Side-chain edits to a minibinder against spermidine N(1)-acetyltransferase

The target is spermidine N(1)-acetyltransferase from Janthinobacterium.

Target sequence: MPDLDRIQLHPPASADLPALLAFELDNRAYFESWVTARAPSYYTAEAVAAAIERARHEREHDHAHQYLAKLDGQIIGRVNLTGVARPYFNKATLGYRIGEQFGGRGYATRIVALLLDEAFGALDLWRLEATARPQNLGSIAVMRRNGFHQYGRSEQAMRFQDAWSDLLYFERRNGTAPG

Starting binder sequence: SRYEQLDFKFKVYLPLLEKAAEEDPELKKVVERIKEKGIPAYAELSEEEFELLKQFYREHSLEN

Here is the predicted structure of the unmutated complex.
């Protein structure tokens, strides 16, 4: 299906504010079923504007790199590199979200592949980390399809809703980077 | 510096922090101290006071 070839990653910009807020509102309940909820105040134009400016600043200083995934101009997900640590580790943490209506179509796998091209290309990172709860079979599959392998498991590592959940730790190295 | 990065977030989120502080007296104390002293205030914050800020930023993050 050629729609995978039309997916693009774009840094969030001020012009994205209405579409990004709508995406967050439309998927709020879905995301809260999988990840820790954001504050109610996050779901406002003011909070999303602040988050866009924070993302711009973090990118400018190479602390984090946020992207919107767009298909034909429509936001379908978000993907990011956080916790950039240079030069000794030369690593970052990968995270992503895909809108509910775009699940099960290979879009998440493609979005992560596009981010890897950025991370190992222009950003010249050596190692990426990612985490997933054991119950999140979709995320685990996305990581494995993109060449991550599990290197650890922390028992009862995070509070999720009313229970403590294990957390799986995944990593991938740049196959073309020296050392 | 670490404190300069924290201060950038403070400035970007200040209007939202001020609204949240109306409902949280402990957060209000932290917000007002940083407004008064600037970056030196961060060296004076307790672990609990840092956690109020960190929780706020976590709850408003684009991170996944």
């Amino acid at each position: 299906m050629p729609d995978l070839d039309r997916i693009q990653l774009h840094p969030p910009a001020s012009a994205d504010l209405p579409a990004l807020l709508a995406f967050e509102l439309d998927n709020r309940a879905y995301f809260e079923s999988w990840v820790t909820a954001r504050a109610p105040s996050y779901y406002t134009a003011e909070a999303v504007a602040a988050a866009i400016e924070r993302a711009r600043h973090e990118r400018e200083h190479d602390h984090a790199h946020q992207y919107l995934a767009k298909l034909d101009g429509q936001i379908i997900g978000r993907v990011n590199l956080t916790g950039v640590a240079r030069p000794y580790f030369n690593k970052a943490t990968l995270g992503y979200r895909i809108g509910e209506q775009f699940g099960g179509r290979g879009y998440a796998t493609r979005i992560v592949a596009l981010l890897l091209d950025e991370a190992f290309g222009a950003l010249d990172l050596w190692r990426l980390e990612a985490t997933a709860r054991p119950q999140n079979l979709g995320s685990i599959a996305v990581m494995r399809r993109n060449g991550f392998h599990q290197y650890g498991r922390s028992e009862q590592a995070m509070r999720f809703q009313d229970a403590w959940s294990d957390l799986l730790y995944f990593e991938r190295r740049n196959g073309t980077a020296p050392g | 510096s670490r404190y300069e990065q924290l201060d950038f977030k403070f400035k970007v989120y200040l209007p939202l922090l001020e609204k949240a502080a109306e409902e949280d007296p402990e957060l209000k104390k932290v917000v007002e101290r940083i407004k008064e002293k600037g970056i030196p205030a961060y060296a004076e914050l307790s672990e609990e006071e840092f956690e109020l800020l960190k929780q706020f930023y976590r709850e408003h993050s684009l991170e996944n």

Every structure and binding outcome here is computed, and none is measured.

The first design puts lysine in place of Glu63 in the binder's C-terminal tail. Its predicted effect is a large loss of affinity. Glu63 makes a backbone hydrogen bond with target Arg38 and packs against target Thr82, whereas the lysine variant has no reliable pose. A positive charge may be unwelcome so close to an arginine.

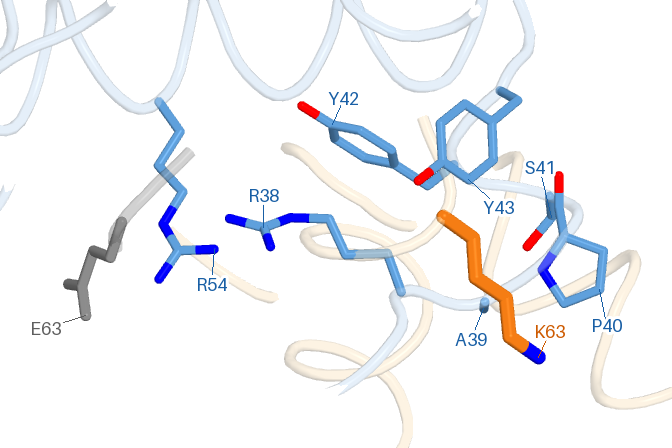
Lysine in place of Glu63, laid onto the earlier pose near target Arg38, Tyr42 and Arg54, with the old side chain gray, the new one orange and target residues blue. Each close-up shows one of several predicted models, with close polar atoms joined by dashes; the description keeps to bonds found in a majority of the models.

With lysine in place of Leu16, in the binder's first helix, predicted binding comes out far weaker than for the baseline, still the starting design. Leu16 rests on target Glu46 and Ala47, and the variant cannot be placed with confidence. Despite the nearby glutamate, this spot seems to call for nonpolar packing.

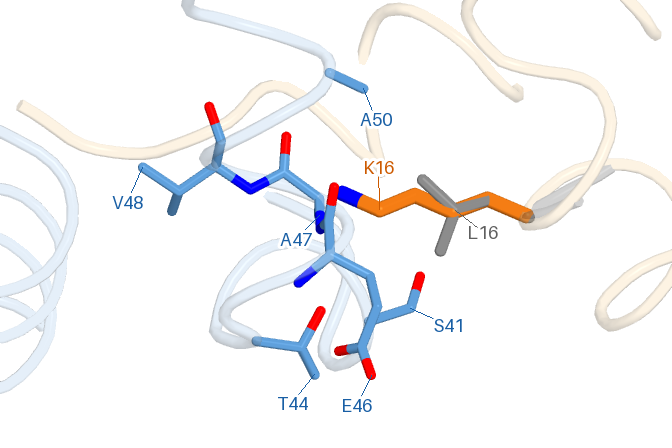
Lysine in place of Leu16, laid onto the earlier pose beside target Glu46, Ala47 and Ala50.

Predicted affinity for the design with histidine in place of binder Glu63 goes down sharply. As with lysine, no dependable pose emerges to replace the contacts with target Arg38 and Thr82. Histidine is usually uncharged, so losing the acid may matter in itself.

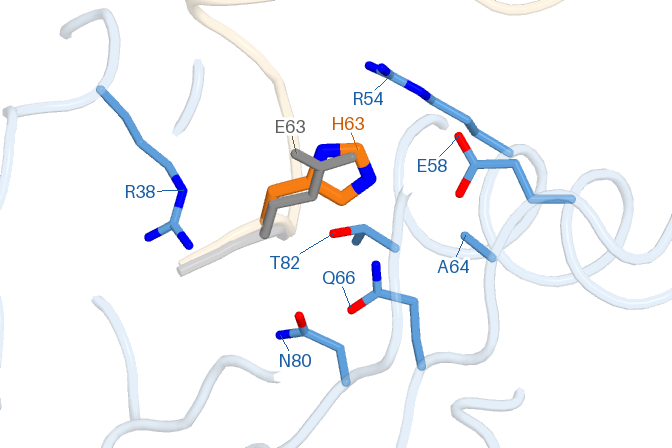
Histidine in place of Glu63, with target Arg38, Gln66 and Thr82.

Valine in place of binder Leu16, compared with the baseline, is predicted to enhance affinity. Valine keeps the packing on target Glu46 and Ala47, and binder Leu62 gains a contact with target Pro12. A shorter nonpolar side chain may let the two helices settle together more comfortably. This design becomes the baseline.

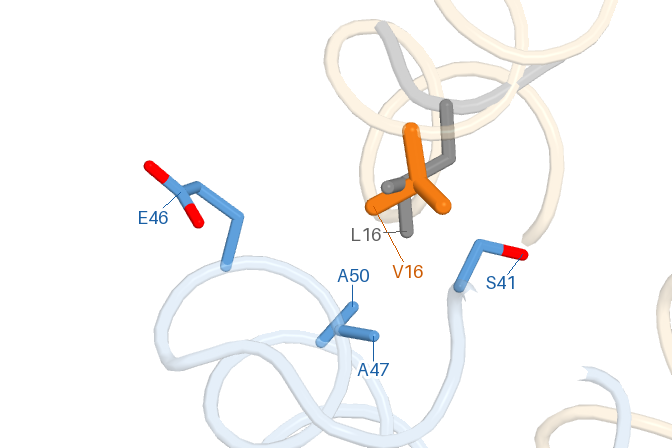
Valine in place of Leu16, with target Glu46, Ala47 and Ala50.

Under alanine in place of Tyr13, also in the binder's first helix, modelled binding is much worse. The tyrosine lies against target Ala50 and Arg54 and hydrogen-bonds to the arginine. The alanine variant has no trustworthy pose, probably because a methyl group cannot cover the same surface.

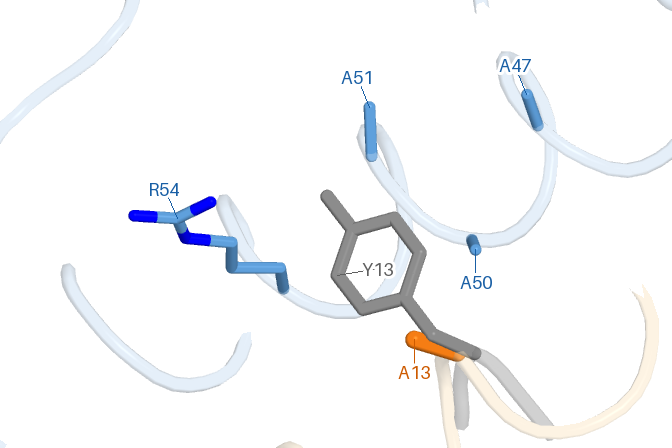
Alanine in place of Tyr13, laid onto the earlier pose near target Ala50 and Arg54.

The next design has phenylalanine in place of Arg58, in the binder's fourth helix, and aspartate in place of Leu62, in its tail. Its binding is assessed as far weaker than the baseline's in the prediction. Arg58 only grazes target Arg38, while Phe58 packs on target Thr36. Leu62 fills a largely nonpolar pocket formed by target Pro12, Leu20, Tyr42, Ala51, Ile52 and Gln66. Asp62 trades most of that packing for polar contacts, including hydrogen bonds to target Tyr42 and Gln66 and a salt bridge to target Arg54. Binder Tyr13 and Glu63 also lose their hydrogen bonds. Vacating the pocket is a plausible cause, but the two edits cannot be separated.

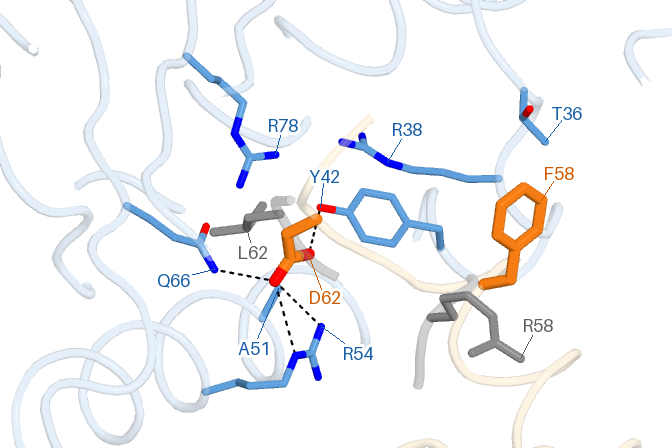
Phenylalanine in place of Arg58 and aspartate in place of Leu62, with target Thr36, Arg38, Tyr42 and Arg54.

For isoleucine in place of binder Leu62, the predicted effect is strongly affinity-reducing. Isoleucine keeps the backbone hydrogen bond with target Arg78 and much of the packing, but no longer touches target Leu20 or Ile52. It branches closer to the backbone than leucine does, which suggests that the pocket selects for shape as well as hydrophobicity.

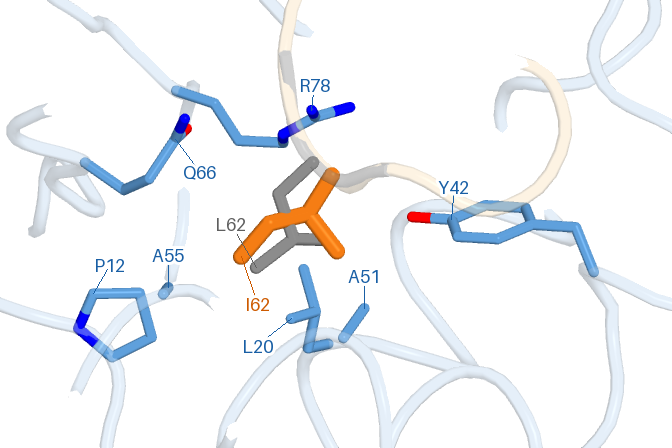
Isoleucine in place of Leu62, with target Pro12, Leu20, Tyr42 and Ala51.

With histidine in place of binder Lys9 and isoleucine in place of binder Ser61, computed binding comes out much weaker than for the baseline. Lys9, in the first helix, packs on target Arg54 despite their like charges, and Ser61, in the tail, makes a backbone hydrogen bond with target Arg38. The variant's pose is uncertain, so the contacts cannot say which edit is responsible.

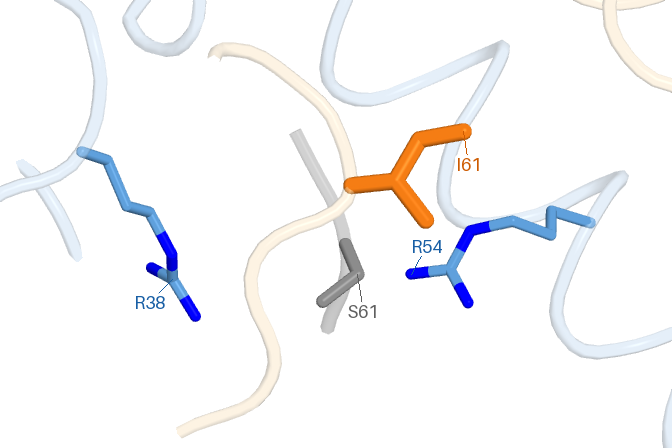
Isoleucine in place of Ser61, with target Arg38 and Arg54.

Predicted affinity for the design with phenylalanine in place of Tyr57, in the binder's fourth helix, stays about the same. Both residues make a backbone hydrogen bond with target Arg54, so the hydroxyl appears dispensable. The baseline keeps tyrosine.

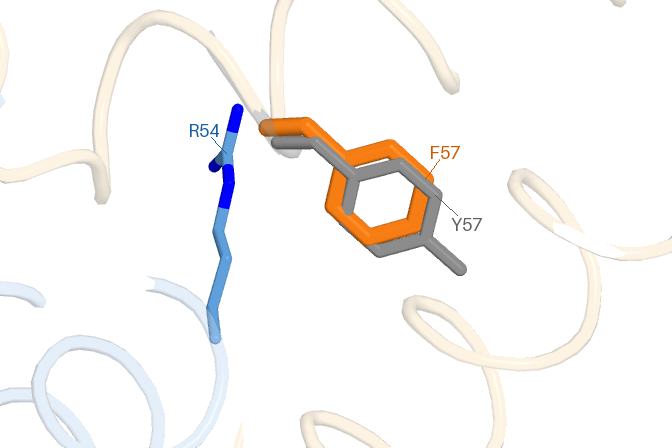
Phenylalanine in place of Tyr57, with target Arg54.

Aspartate in place of binder Glu63 is predicted to raise affinity above the baseline. The shorter acid retains the contacts with target Arg38 and Thr82 and adds a hydrogen bond to target Gln66. That bond may outweigh the new proximity to negatively charged target Glu58, along with the loss of binder Tyr13's hydrogen bond and binder Leu62's contact with target Tyr42. Asp63 joins Val16 in the baseline.

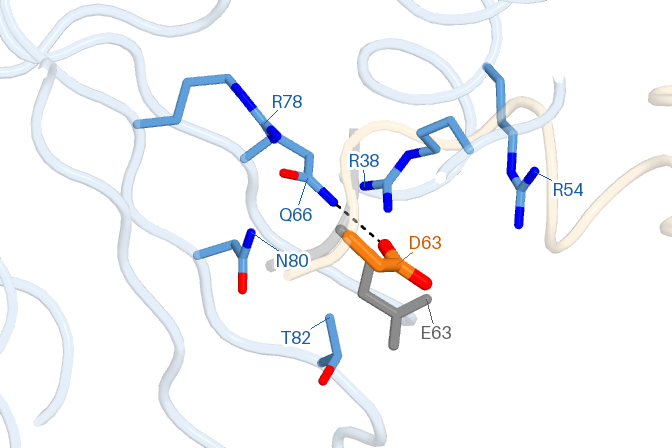
Aspartate in place of Glu63, with target Arg38, Gln66 and Thr82.

Under leucine in place of binder Lys9, predicted binding is worse. Leucine still packs on target Arg54 and removes the pairing of like charges. Binder Leu62 regains target Tyr42 and Ile52 but loses a backbone hydrogen bond with target Asn80. These mixed changes do not clearly explain the decline.

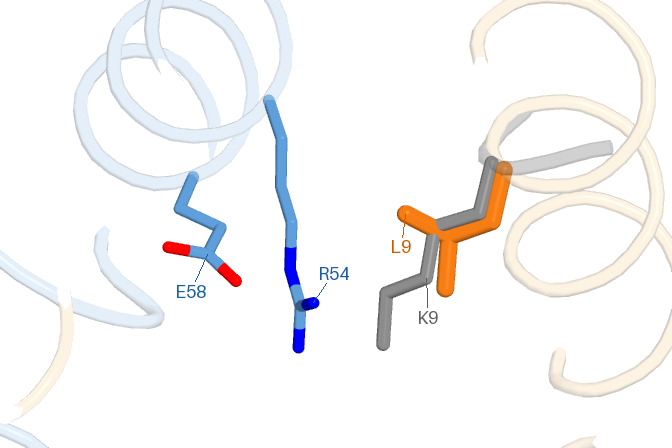
Leucine in place of Lys9, with target Arg54 and Glu58.

For the design with leucine in place of Phe8, in the binder's first helix, expected binding is weaker than that of the baseline. The ring spans target Glu53 and His57, whereas leucine reaches only His57. Binder Gln5 switches its hydrogen bond from target His57 to His63, and binder Val12 picks up target Arg54. The broader aromatic face seems to suit this part of the target helix better.

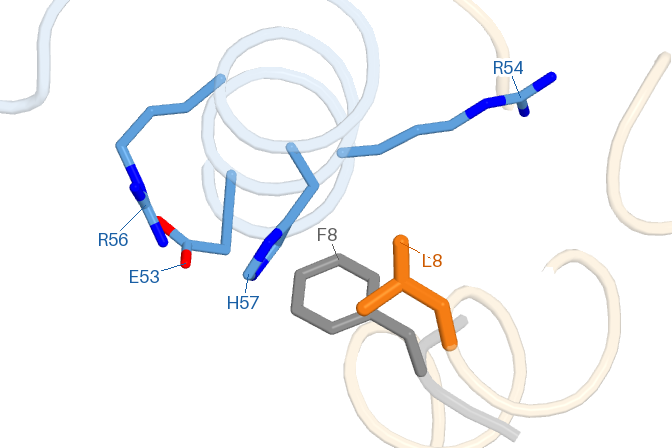
Leucine in place of Phe8, with target Glu53 and His57.

Tryptophan in place of binder Tyr13 is predicted to be strongly affinity-reducing. The baseline tyrosine packs on target Ala50 and Arg54, but no convincing pose is found with the larger ring. Together with the alanine result, this suggests a space that fits tyrosine's size closely.

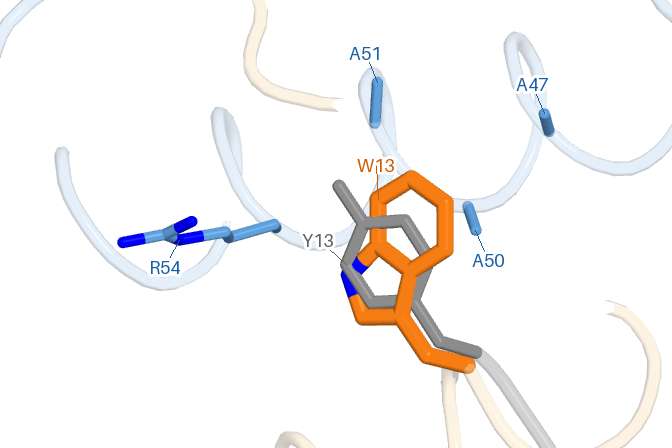
Tryptophan in place of Tyr13, with target Ala50, Ala51 and Arg54.

With asparagine in place of Gln5 and leucine in place of Lys9, both in the binder's first helix, predicted binding comes out stronger than for the baseline. Gln5 hydrogen-bonds to target His57 and packs on target His63, while Asn5 merely brushes His57. Leu9 again packs on target Arg54 without the charge repulsion. In the tail, binder Asn64 gains a hydrogen bond to the backbone of target Arg78 and packs on target Asn80. Leu9 alone lowers predicted affinity on the same baseline, so Asn5 makes the difference in this pairing, perhaps by letting the tail seat better. Asn5 is not tested alone, and both edits carry forward.

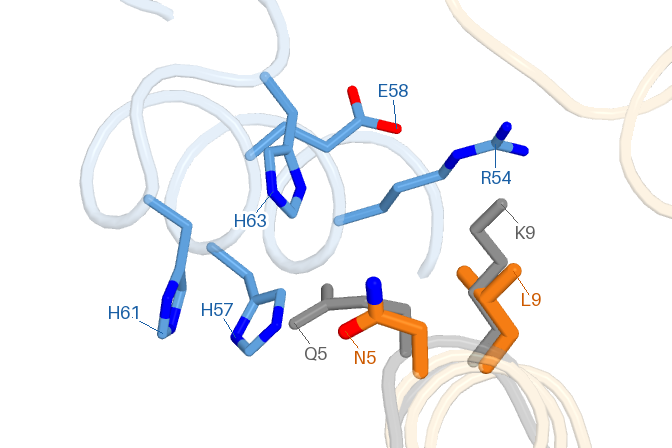
Asparagine in place of Gln5 and leucine in place of Lys9, with target Arg54, His57 and His63.

Predicted affinity for the design with aspartate in place of Glu59, in the binder's fourth helix, is essentially unchanged. Packing on target Ala39 gives way to glancing contacts with target Arg38, Ala39 and Tyr42, while binder His60 gains packing on target Ser41. These small changes may offset each other, and the baseline keeps Glu59.

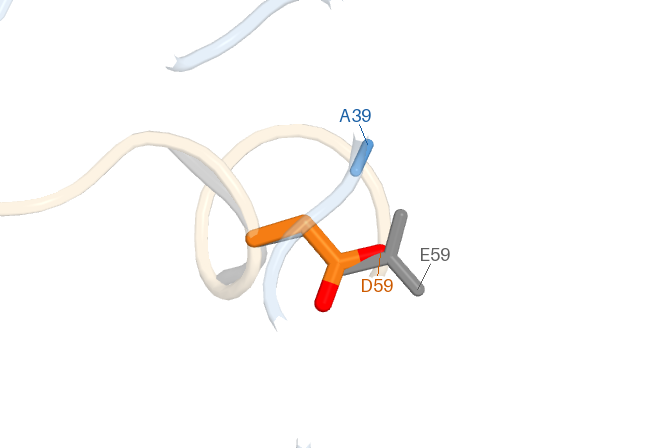
Aspartate in place of Glu59, with target Ala39.

Histidine in place of binder Leu62, compared with the baseline, is predicted to reduce affinity greatly. Histidine forms hydrogen bonds with target Arg38, Tyr42 and Arg78, but gives up leucine's packing on target Pro12, Leu20 and Gln66. Binder Asn64 also loses its contacts with target Arg78 and Asn80. Again, polar bonds seem a poor exchange for filling the pocket.

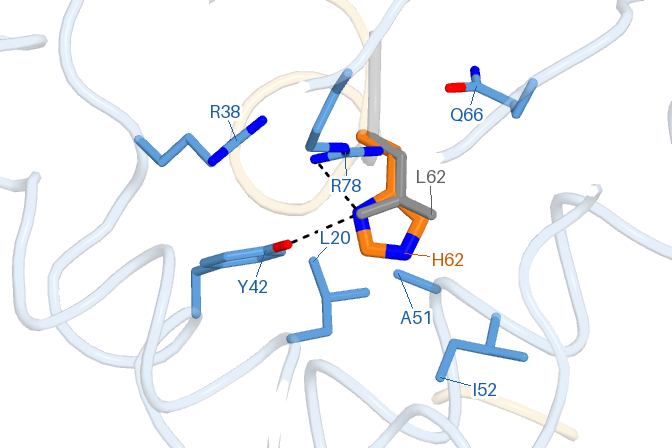
Histidine in place of Leu62, with target Leu20, Arg38, Tyr42 and Arg78.

Under glutamate in place of binder Asp63, which restores the starting residue, computed binding is worse. The contacts with target Arg38 and Thr82 persist, but the hydrogen bond to target Gln66 disappears, as do binder Asn64's contacts with target Arg78 and Asn80. The reversal supports the inference that the shorter acid positions the tail better.

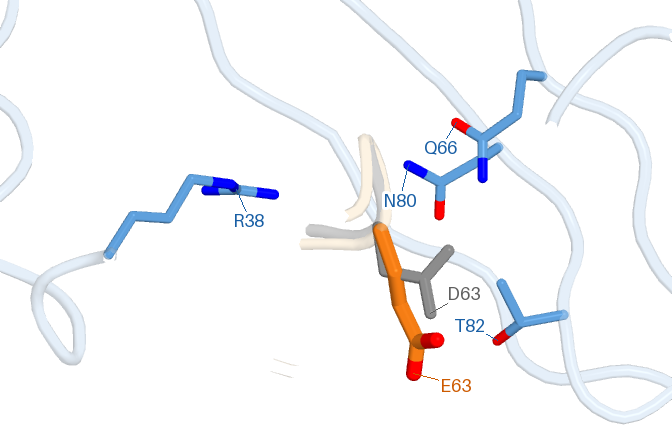
Glutamate in place of Asp63, with target Arg38, Gln66 and Thr82.

For the design with valine in place of His60, in the binder's fourth helix, modelled binding is far weaker than that of the baseline. His60 hydrogen-bonds to target Ser41 and packs on target Tyr42, whereas valine sits against target Thr36 and Arg38 in a shifted pose. Binder Phe56 now meets target Ser41 and binder Glu59 forms a salt bridge with target Arg54, but the binder loses its contacts from Glu59 to Ala39, Ser61 to Arg38 and Leu62 to Pro12. The histidine probably helps hold the tail in register.

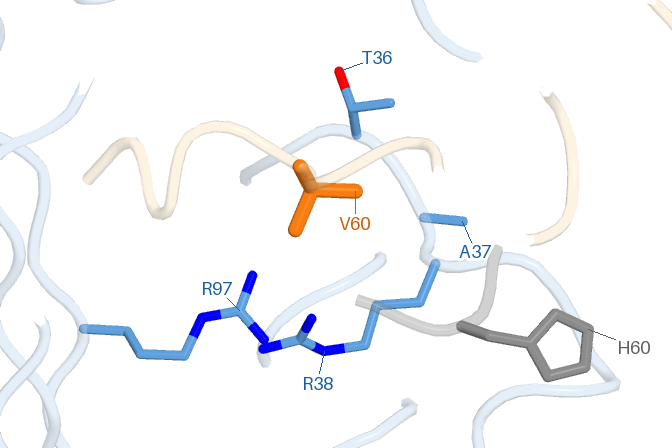
Valine in place of His60, with the old binder laid onto the new pose near target Thr36 and Arg38.

The best design overall carries Asn5, Leu9, Val16 and Asp63. It is predicted to bind far better than the starting design, with a confidently modelled interface.

Final binder sequence: SRYENLDFLFKVYLPVLEKAAEEDPELKKVVERIKEKGIPAYAELSEEEFELLKQFYREHSLDN

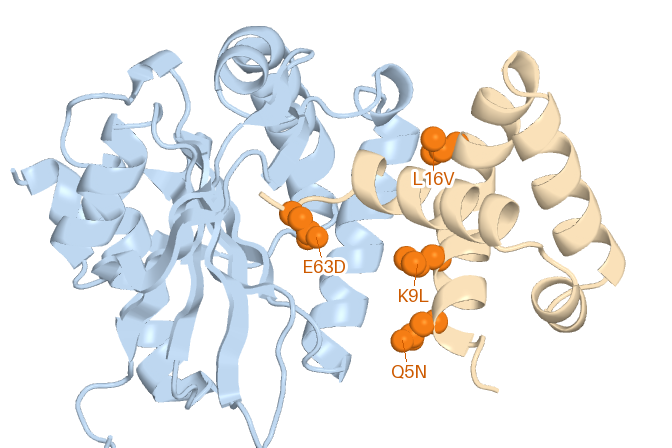
The final complex, with the target pale blue, the binder pale orange and the side chains that differ from the start as orange spheres.

Along the target helix from Glu46 to His57, the predictions favor closely fitted, mostly nonpolar side chains on the binder's first helix: an aromatic ring at position 8, tyrosine at 13 and compact valine at 16. Leucine at 9 is favored only alongside asparagine at 5. Around the tail, they favor histidine at 60 against target Ser41 and Tyr42, leucine at 62 in the pocket by target Pro12, Leu20 and Ala51, and a short acid at 63 that reaches target Gln66. Binder Asn64 adds contacts with target Arg78, Asn80 and Gly95 to Arg97, though it is never varied. Binder positions 57 and 59 tolerate conservative edits. The predictions disfavor lysine at 16, lysine or histidine at 63, a much smaller or larger residue at 13, valine at 60, and polar or differently branched side chains at 62, even when these bring new hydrogen bonds.